Researcher: What are we starting from?

Modeller: The target is a DUF305 domain-containing protein from Microbacteriaceae, possibly one domain of it.

Target: MFAQLMIPHHEQAVEMSDDLLAKDGVDQDVVDLATQIKAAQAPEIETMQGWLSDWDATEDGMTGMDHGTGGMMSDDDMMELQDASGADAGALYLTQMIMHHEGAIAMAGAELNDGENADALALAEAIVSSQTGEIAVMNDLLAAR

The binder is an antibody Fv with a heavy chain (HC) and a light chain (LC).

Starting design: VH: QVQLVQSGAEVKKPGASVKVSCKASGYDFRYFFMSWVRQAPGQGLEWMGVIDPRGDTQYAQKLQGRVTMTTDTSTSTAYMELRSLRSDDTAVYYCARGLSYSPAVWGQGTTVTVSS VL: DIQMTQSPSSLSASVGDRVTITCRASEDVYLQLSWYQQKPGKAPKLLIYAADYLYTGVPSRFSGSGSGTDFTLTISSLQPEDFATYYCQQYFNGPTFGQGTKLEIK

The predicted pose of the binder on its target:
């Protein structure tokens, strides 16, 4: 199920953003981007959680989503971000979030191919479009460093 | 300014190996993907593989088992080694810093000629 | 592997012409499509990524469109420096290039 896989994926993006936003010495344009990503993804999590509740579905099958497969960051990757500071944390966040977004685009693409629910298809289209644009911004920020 | 400077031309015999270097400057090498692309004489571009910032690699299926891509962050240098060379490996080999998995900024190319 | 087929293989055009080149993927690559320009003896240059994002420094006469399996590169008013070979590349899964389109002066 698209929502069952995408929710933990989004939750990790919020966790990554929270970790970055808690740090001192990160460039303001990276801080601004992390804020924007968190603000965009949190409502999408709520929307998908509402779908699972309405469908009387569980988040079963989340096992393995945390191992970096399909763009998810591993526990070691998350620890590396947690331990980083300043400009290094900004660059690491951008690199990790680019990989993470590519995974989200792949999942949303699968929903666009195979899904039947109009609300899920609309969200999947939005994710492909918005996260493609965010990757472009992240690449520009990373290249400028 | 971003620059990728590759090692010089190589002439090899079938069965040998070649290792091409790609020295990067003008950016923080630690945080970018490095892709390798080759082009046989008169032919199109062929993606060979990529190494990501974590050191993880993905190779073209036809080259799996013959190619190794590595980096040395202390010298900002990427390496591509192709083993068990054949005459159809004759090509110009490019490194390119990627926008994720898509090559963006390219090196000058390294000509590898495989002949008996 | 995802096969990328470009059309046409070659074309002739005059300065000032509007030129379109198409690229078809054997399976869905969503928006993960780039376009490159290559002149003889030179490394390729990225023009467009993510189907329609113009790479930094590329003239605005270049544009991309499409999604899924069908993509188009457009040059709105051909300039003398635009005569080259053009390649598409998908980077969704196991990146692959199209076979190339040679654009020649008429």

Residues are numbered sequentially along each chain.

Researcher: Where on the target does the binder sit?

Modeller: Mostly on helices, from Asp77 to Asp140 and just beyond, plus the loop at Gly71 to Ser74. The surface mixes greasy residues such as Ile98, Met99 and Leu142 with acidic ones: Asp77, Asp88, Glu102, Glu125 and Asp140. Structures and outcomes here are all computed, so a real experiment could disagree. The starting design's pose is too uncertain for its contacts to be read.

Researcher: Take arginine in place of LC Tyr30, in the first LC loop. What does the tyrosine touch, and what happens?

Modeller: Its contacts can't be read from the starting pose. Computed binding goes down, and the starting design remains the incumbent. The arginine's contacts are equally unclear. Losing the aromatic ring may matter, but that is only an inference.

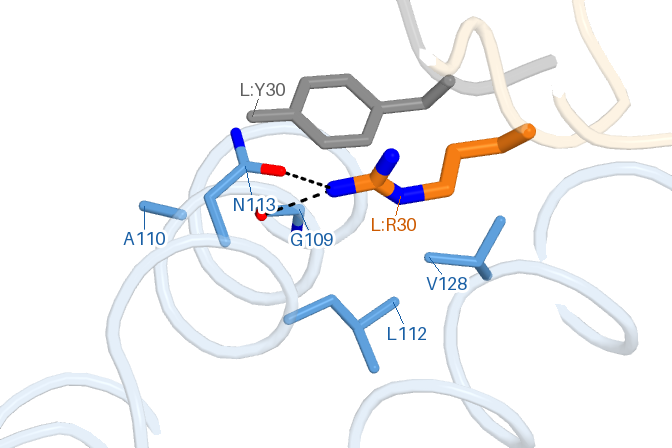
Arginine in place of LC Tyr30, near target residues Gly109, Ala110, Leu112, Asn113 and Val128, with the old side chain gray, the new one orange and the target's residues blue. The close-ups each come from a single predicted structure, whose polar contacts are dashed; the description keeps to bonds found in a majority of the models.

Researcher: Next, isoleucine in place of HC Arg54, in the second HC loop. Again, the old contacts are unknown. Does a greasy side chain do better there?

Modeller: The modelled interface deteriorates, so the incumbent stays. No reliable contacts emerge for the isoleucine. It gives up a positive charge, which is probably a cost against a site this acidic.

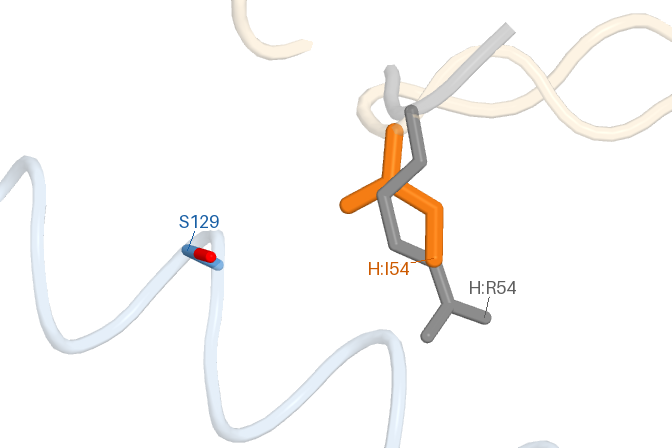
Isoleucine in place of HC Arg54, with the old binder laid onto the new pose and target residue Ser129 drawn.

Researcher: Now a double mutant: glutamate in place of HC Arg54, and serine in place of LC Asp28 in the first LC loop. One adds a negative charge and the other removes one. Neither old residue has a readable contact.

Modeller: For this pair, computed binding goes down and the incumbent is unchanged. The new contacts are unreadable too. Glutamate would be expected to repel the target's acids, though the pair can't show which mutation does the harm.

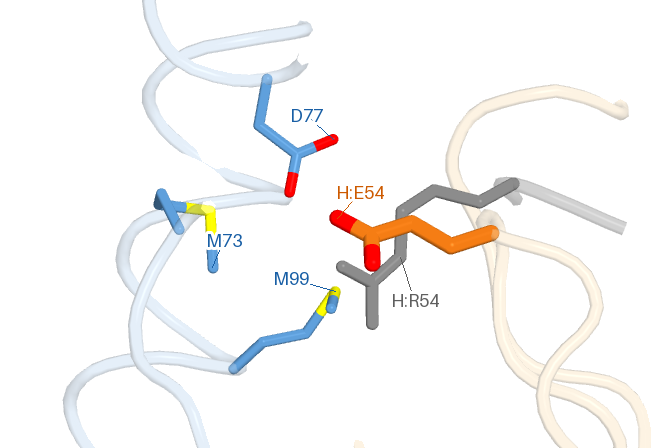
Glutamate in place of HC Arg54, near target residues Met73, Asp77 and Met99.

Researcher: What about isoleucine in place of LC Tyr49? That is a framework position beside the second LC loop, with no dependable contacts so far.

Modeller: Against the incumbent, the modelled interface deteriorates, and the mutant is dropped. The isoleucine's contacts are no clearer than the tyrosine's, so the model offers no explanation.

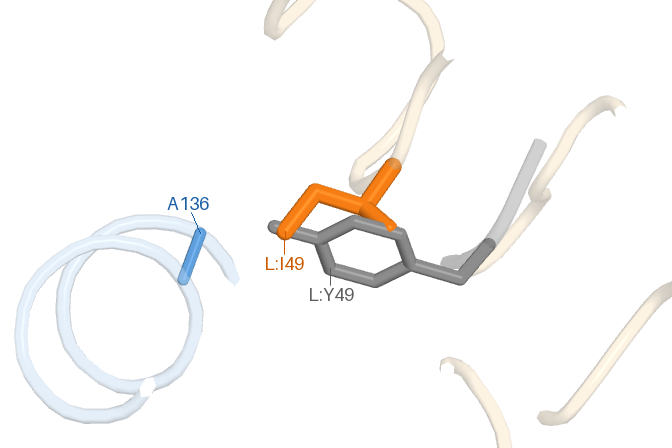
Isoleucine in place of LC Tyr49, near target residue Ala136.

Researcher: Another double mutant: isoleucine in place of HC Tyr31, in the first HC loop, with tryptophan in place of LC Tyr30. Both tyrosines still lack a trustworthy contact.

Modeller: Computed binding goes down here as well, and the incumbent holds. With both mutations made together and no readable contacts, the loss can't be assigned to either one.

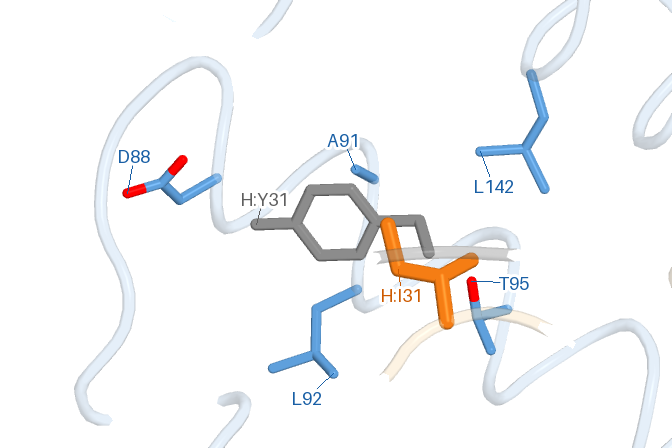
Isoleucine in place of HC Tyr31, near target residues Asp88, Ala91, Leu92, Thr95 and Leu142.

Researcher: Back to HC Arg54, this time with asparagine: polar, but shorter and uncharged. The arginine's own contacts remain unresolved.

Modeller: The mutant loses to the incumbent; its modelled interface deteriorates. The asparagine can't be placed reliably either. Polarity without the positive charge seems not to be enough, which fits the isoleucine and glutamate results.

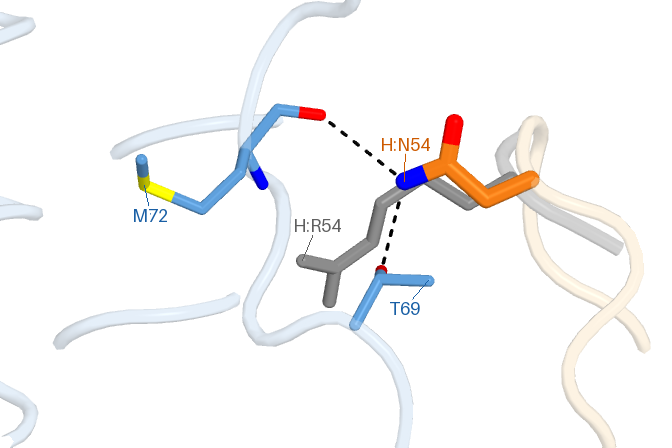
Asparagine in place of HC Arg54, with the old binder laid onto the new pose and target residues Thr69 and Met72 drawn.

Researcher: And threonine in place of HC Tyr31, by itself? We still can't say what the tyrosine touches.

Modeller: Down goes computed binding, and the incumbent stays put. The threonine's contacts are unreadable. A likely factor is size: threonine offers much less surface than tyrosine.

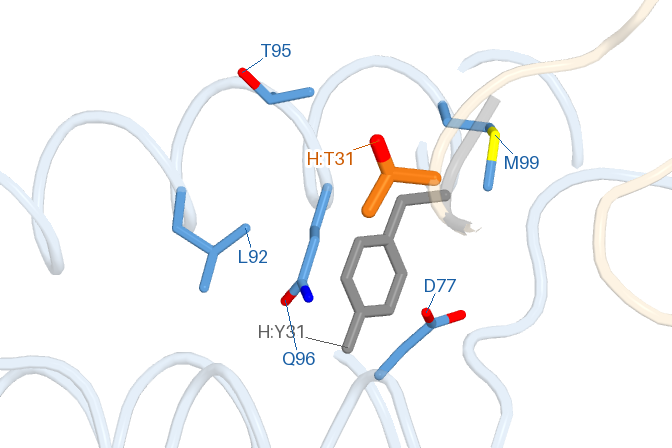
Threonine in place of HC Tyr31, with the old binder laid onto the new pose and target residues Asp77, Leu92, Thr95, Gln96 and Met99 drawn.

Researcher: Next is glutamate in place of LC Leu31, in the first LC loop. The leucine's contacts are as uncertain as the others.

Modeller: The modelled interface deteriorates, and the incumbent is kept. The glutamate has no dependable contacts. It swaps a greasy side chain for a negative charge, which probably suits an acidic site poorly.

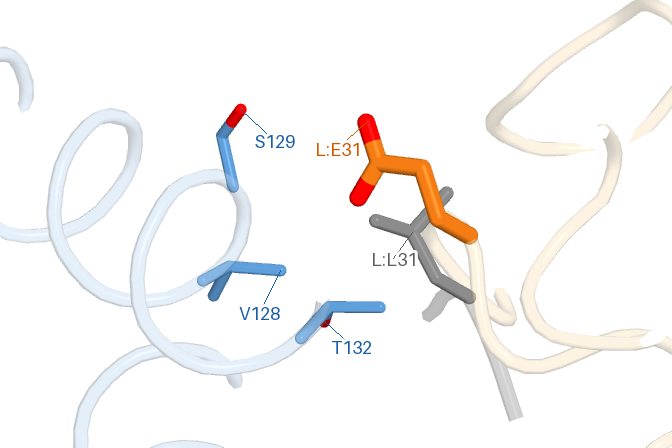
Glutamate in place of LC Leu31, near target residues Val128, Ser129 and Thr132.

Researcher: Then aspartate in place of LC Tyr53, in the second LC loop, where the tyrosine also lacks a clear partner.

Modeller: With aspartate there, computed binding goes down, so the incumbent survives. Its contacts can't be read. The mutation removes an aromatic ring and adds a negative charge, and either could plausibly hurt.

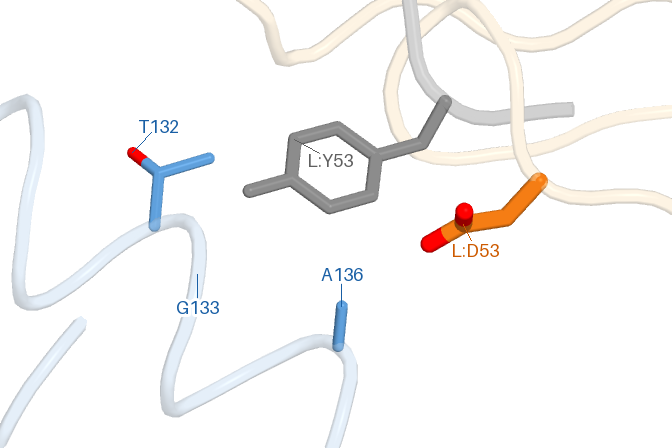
Aspartate in place of LC Tyr53, near target residues Thr132, Gly133 and Ala136.

Researcher: Now arginine in place of LC Gln32, in the first LC loop. The glutamine's contacts are unknown. Does a positive charge help here?

Modeller: Computed binding goes up by a large margin, and this mutant becomes the incumbent. The arginine forms a predicted salt bridge with the target's Glu102, hydrogen-bonds to Thr132, and lies against Ile105 and Thr132. Pairing opposite charges is the likely reason.

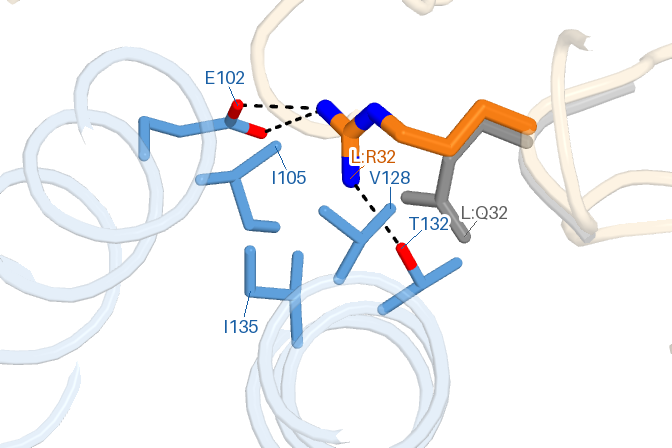
Arginine in place of LC Gln32, with the old binder laid onto the new pose and target residues Glu102, Ile105, Val128, Thr132 and Ile135 drawn.

Researcher: On that incumbent, try arginine in place of HC Tyr31. What does the tyrosine do now?

Modeller: It rests on the target's Ala91, Thr95 and Leu142, and its backbone hydrogen-bonds to Thr95. With arginine the modelled interface improves, and the mutant is carried forward. The arginine keeps the backbone bond and touches Leu92 and Leu142. Those contacts alone don't explain the gain; a positive charge near the target's Asp88 may contribute.

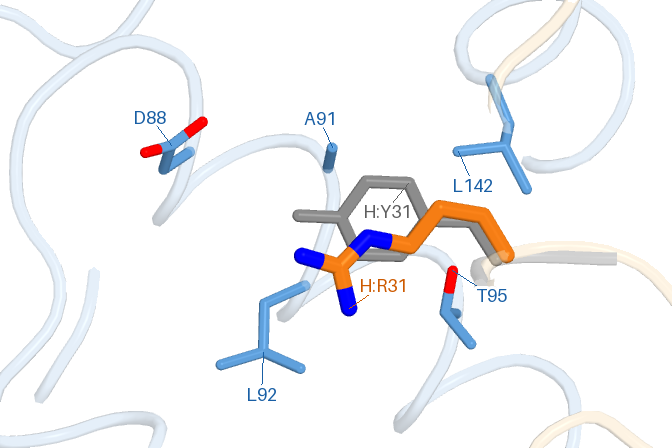
Arginine in place of HC Tyr31, near target residues Asp88, Ala91, Leu92, Thr95 and Leu142.

Researcher: Next, proline in place of LC Ala50, in the second LC loop. The alanine only grazes the target's Thr132 and Ala136.

Modeller: Computed binding stays about level, so the incumbent is retained. The proline rests more firmly on the same two residues, but the added contact brings no predicted benefit, perhaps because it is small.

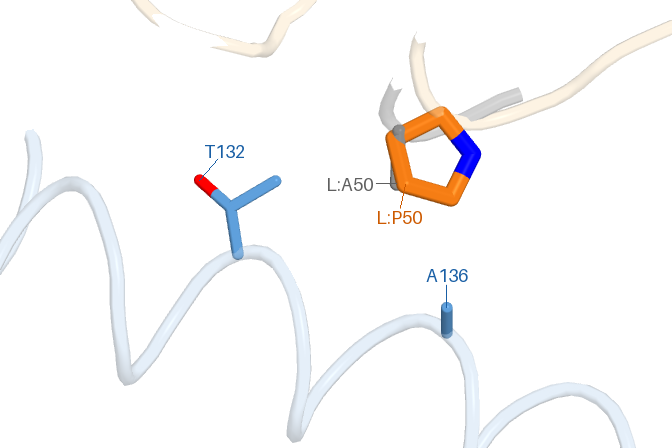
Proline in place of LC Ala50, near target residues Thr132 and Ala136.

Researcher: A double mutant now: valine in place of HC Leu99, in the third HC loop, plus isoleucine in place of LC Tyr49. The leucine touches the target's Asn139. The tyrosine lies against Ala136, bonds to that residue's backbone and hydrogen-bonds to Asp140.

Modeller: Together they improve the modelled interface, and the double mutant becomes the incumbent. Valine still touches Asn139, while isoleucine merely brushes Ala136. Elsewhere, LC Tyr53 gains contact with Val137. Isoleucine at LC 49 does worse alone in the starting design, so the gain belongs to the pair in this new setting, and the contacts don't say why.

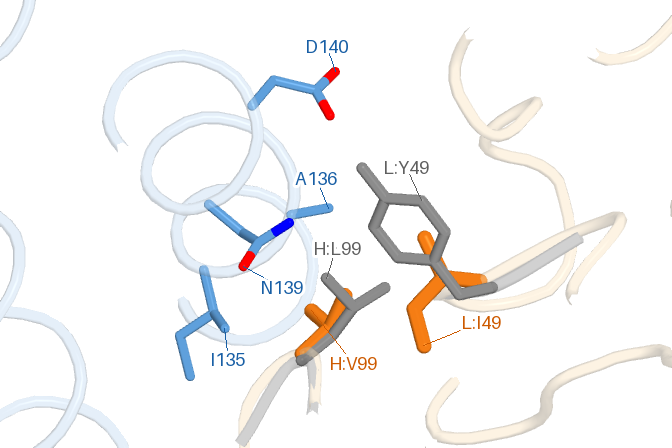
Valine in place of HC Leu99 and isoleucine in place of LC Tyr49, near target residues Ile135, Ala136, Asn139 and Asp140.

Researcher: What if methionine replaces HC Val99, and serine replaces LC Thr56 in the second LC loop? The valine touches the target's Asn139; the threonine is at the edge of Asp140.

Modeller: Computed binding goes down sharply, and the incumbent stands. Yet methionine reaches more of the target, touching Ile98, Asn139 and Leu142, while serine stays at the edge of Asp140. The contacts don't account for the drop, and the pair doesn't reveal its source.

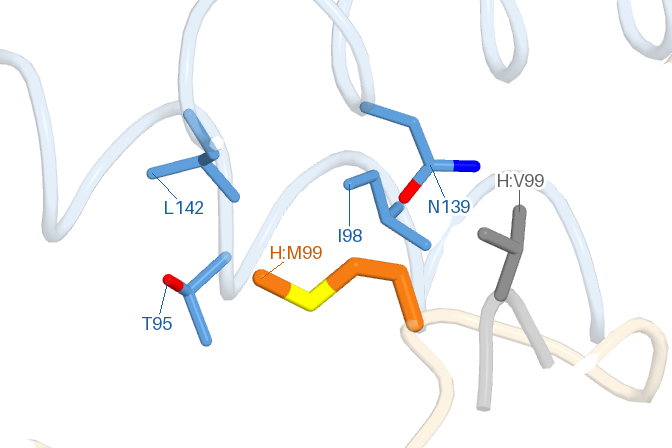
Methionine in place of HC Val99, with the old binder laid onto the new pose and target residues Thr95, Ile98, Asn139 and Leu142 drawn.

Researcher: Then threonine in place of HC Asp52, in the second HC loop, with serine in place of LC Tyr30. The aspartate touches the target's Met99; the tyrosine covers Leu112, Glu125 and Val128.

Modeller: The modelled interface deteriorates badly, leaving the incumbent in place. Neither new residue can be placed with confidence. Serine is too small to cover what tyrosine covers, a plausible part of the loss, but the two mutations aren't separated.

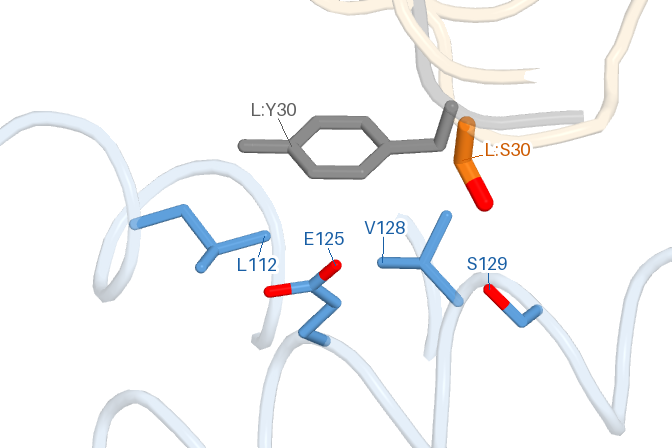
Serine in place of LC Tyr30, laid onto the earlier design's pose, with target residues Leu112, Glu125, Val128 and Ser129 drawn.

Researcher: And leucine in place of HC Arg31 with valine in place of HC Phe32, neighbours in the first HC loop?

Modeller: In the incumbent, the arginine has a predicted salt bridge with the target's Asp88, touches Leu92 and Leu142, and bonds through its backbone to Thr95. The phenylalanine lies against Leu142 and Ala143. For the double mutant, computed binding goes down by a wide margin, so the incumbent is kept. Leucine touches only Thr95, and valine holds no steady contact. HC Asp52 also loses Met99, though LC Ala50 gains Thr132 and LC Thr56 a hydrogen bond to Asp140. Losing both charge and aromatic surface probably hurts, in unknown shares.

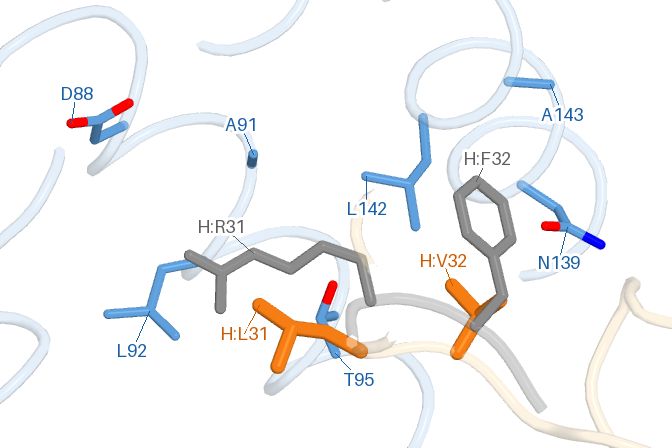
Leucine in place of HC Arg31 and valine in place of HC Phe32, near target residues Asp88, Ala91, Leu92, Thr95, Asn139, Leu142 and Ala143.

Researcher: Which design is best overall?

Modeller: The incumbent with arginine at HC 31, valine at HC 99, arginine at LC 32 and isoleucine at LC 49. Its computed binding is far above the starting design's, and its pose is confident.

Final design: VH: QVQLVQSGAEVKKPGASVKVSCKASGYDFRRFFMSWVRQAPGQGLEWMGVIDPRGDTQYAQKLQGRVTMTTDTSTSTAYMELRSLRSDDTAVYYCARGVSYSPAVWGQGTTVTVSS VL: DIQMTQSPSSLSASVGDRVTITCRASEDVYLRLSWYQQKPGKAPKLLIIAADYLYTGVPSRFSGSGSGTDFTLTISSLQPEDFATYYCQQYFNGPTFGQGTKLEIK

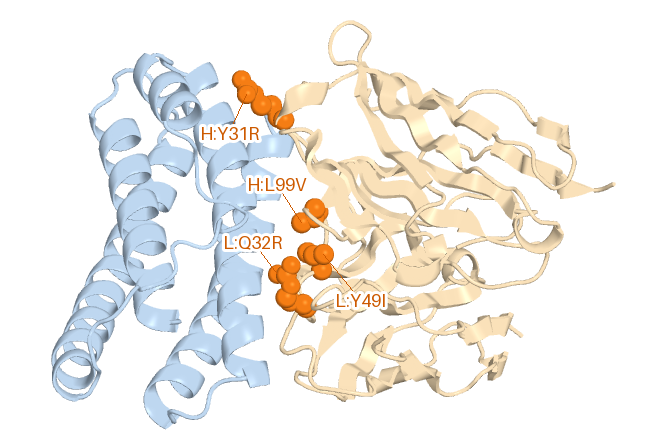
The whole final complex, with the target pale blue, the binder pale orange, and the side chains that differ from the start as orange spheres.

Researcher: So what does this target want from a binder?

Modeller: The predictions favor positive charge facing its acids. Arginine suits LC 32, opposite Glu102, and HC 31, opposite Asp88. HC Arg54 pairs with Asp77 and bonds to the backbone of Met72; isoleucine and asparagine each do worse there, as does glutamate in a pair.

They also favor aromatic residues over the greasy patches. LC Tyr30 covers Leu112 and Val128, and every replacement loses, though only arginine is tested alone. LC Tyr53 lies against Ala136 and Val137 and hydrogen-bonds to Asp140; aspartate does worse. HC Phe32 and Phe33 cover Leu142 and Met99 respectively, but Phe32 is changed only alongside Arg31, and Phe33 never. LC Leu31 should stay greasy rather than become glutamate.

Researcher: And what should a designer avoid?

Modeller: Avoid negative charge at LC 31 and LC 53, and small or purely greasy side chains at HC 31. Don't count contacts alone: methionine at HC 99 touches more yet comes in a losing pair, while valine comes in a winning one. And retest in context, since isoleucine at LC 49 loses alone at the start but belongs to a later pair that gains.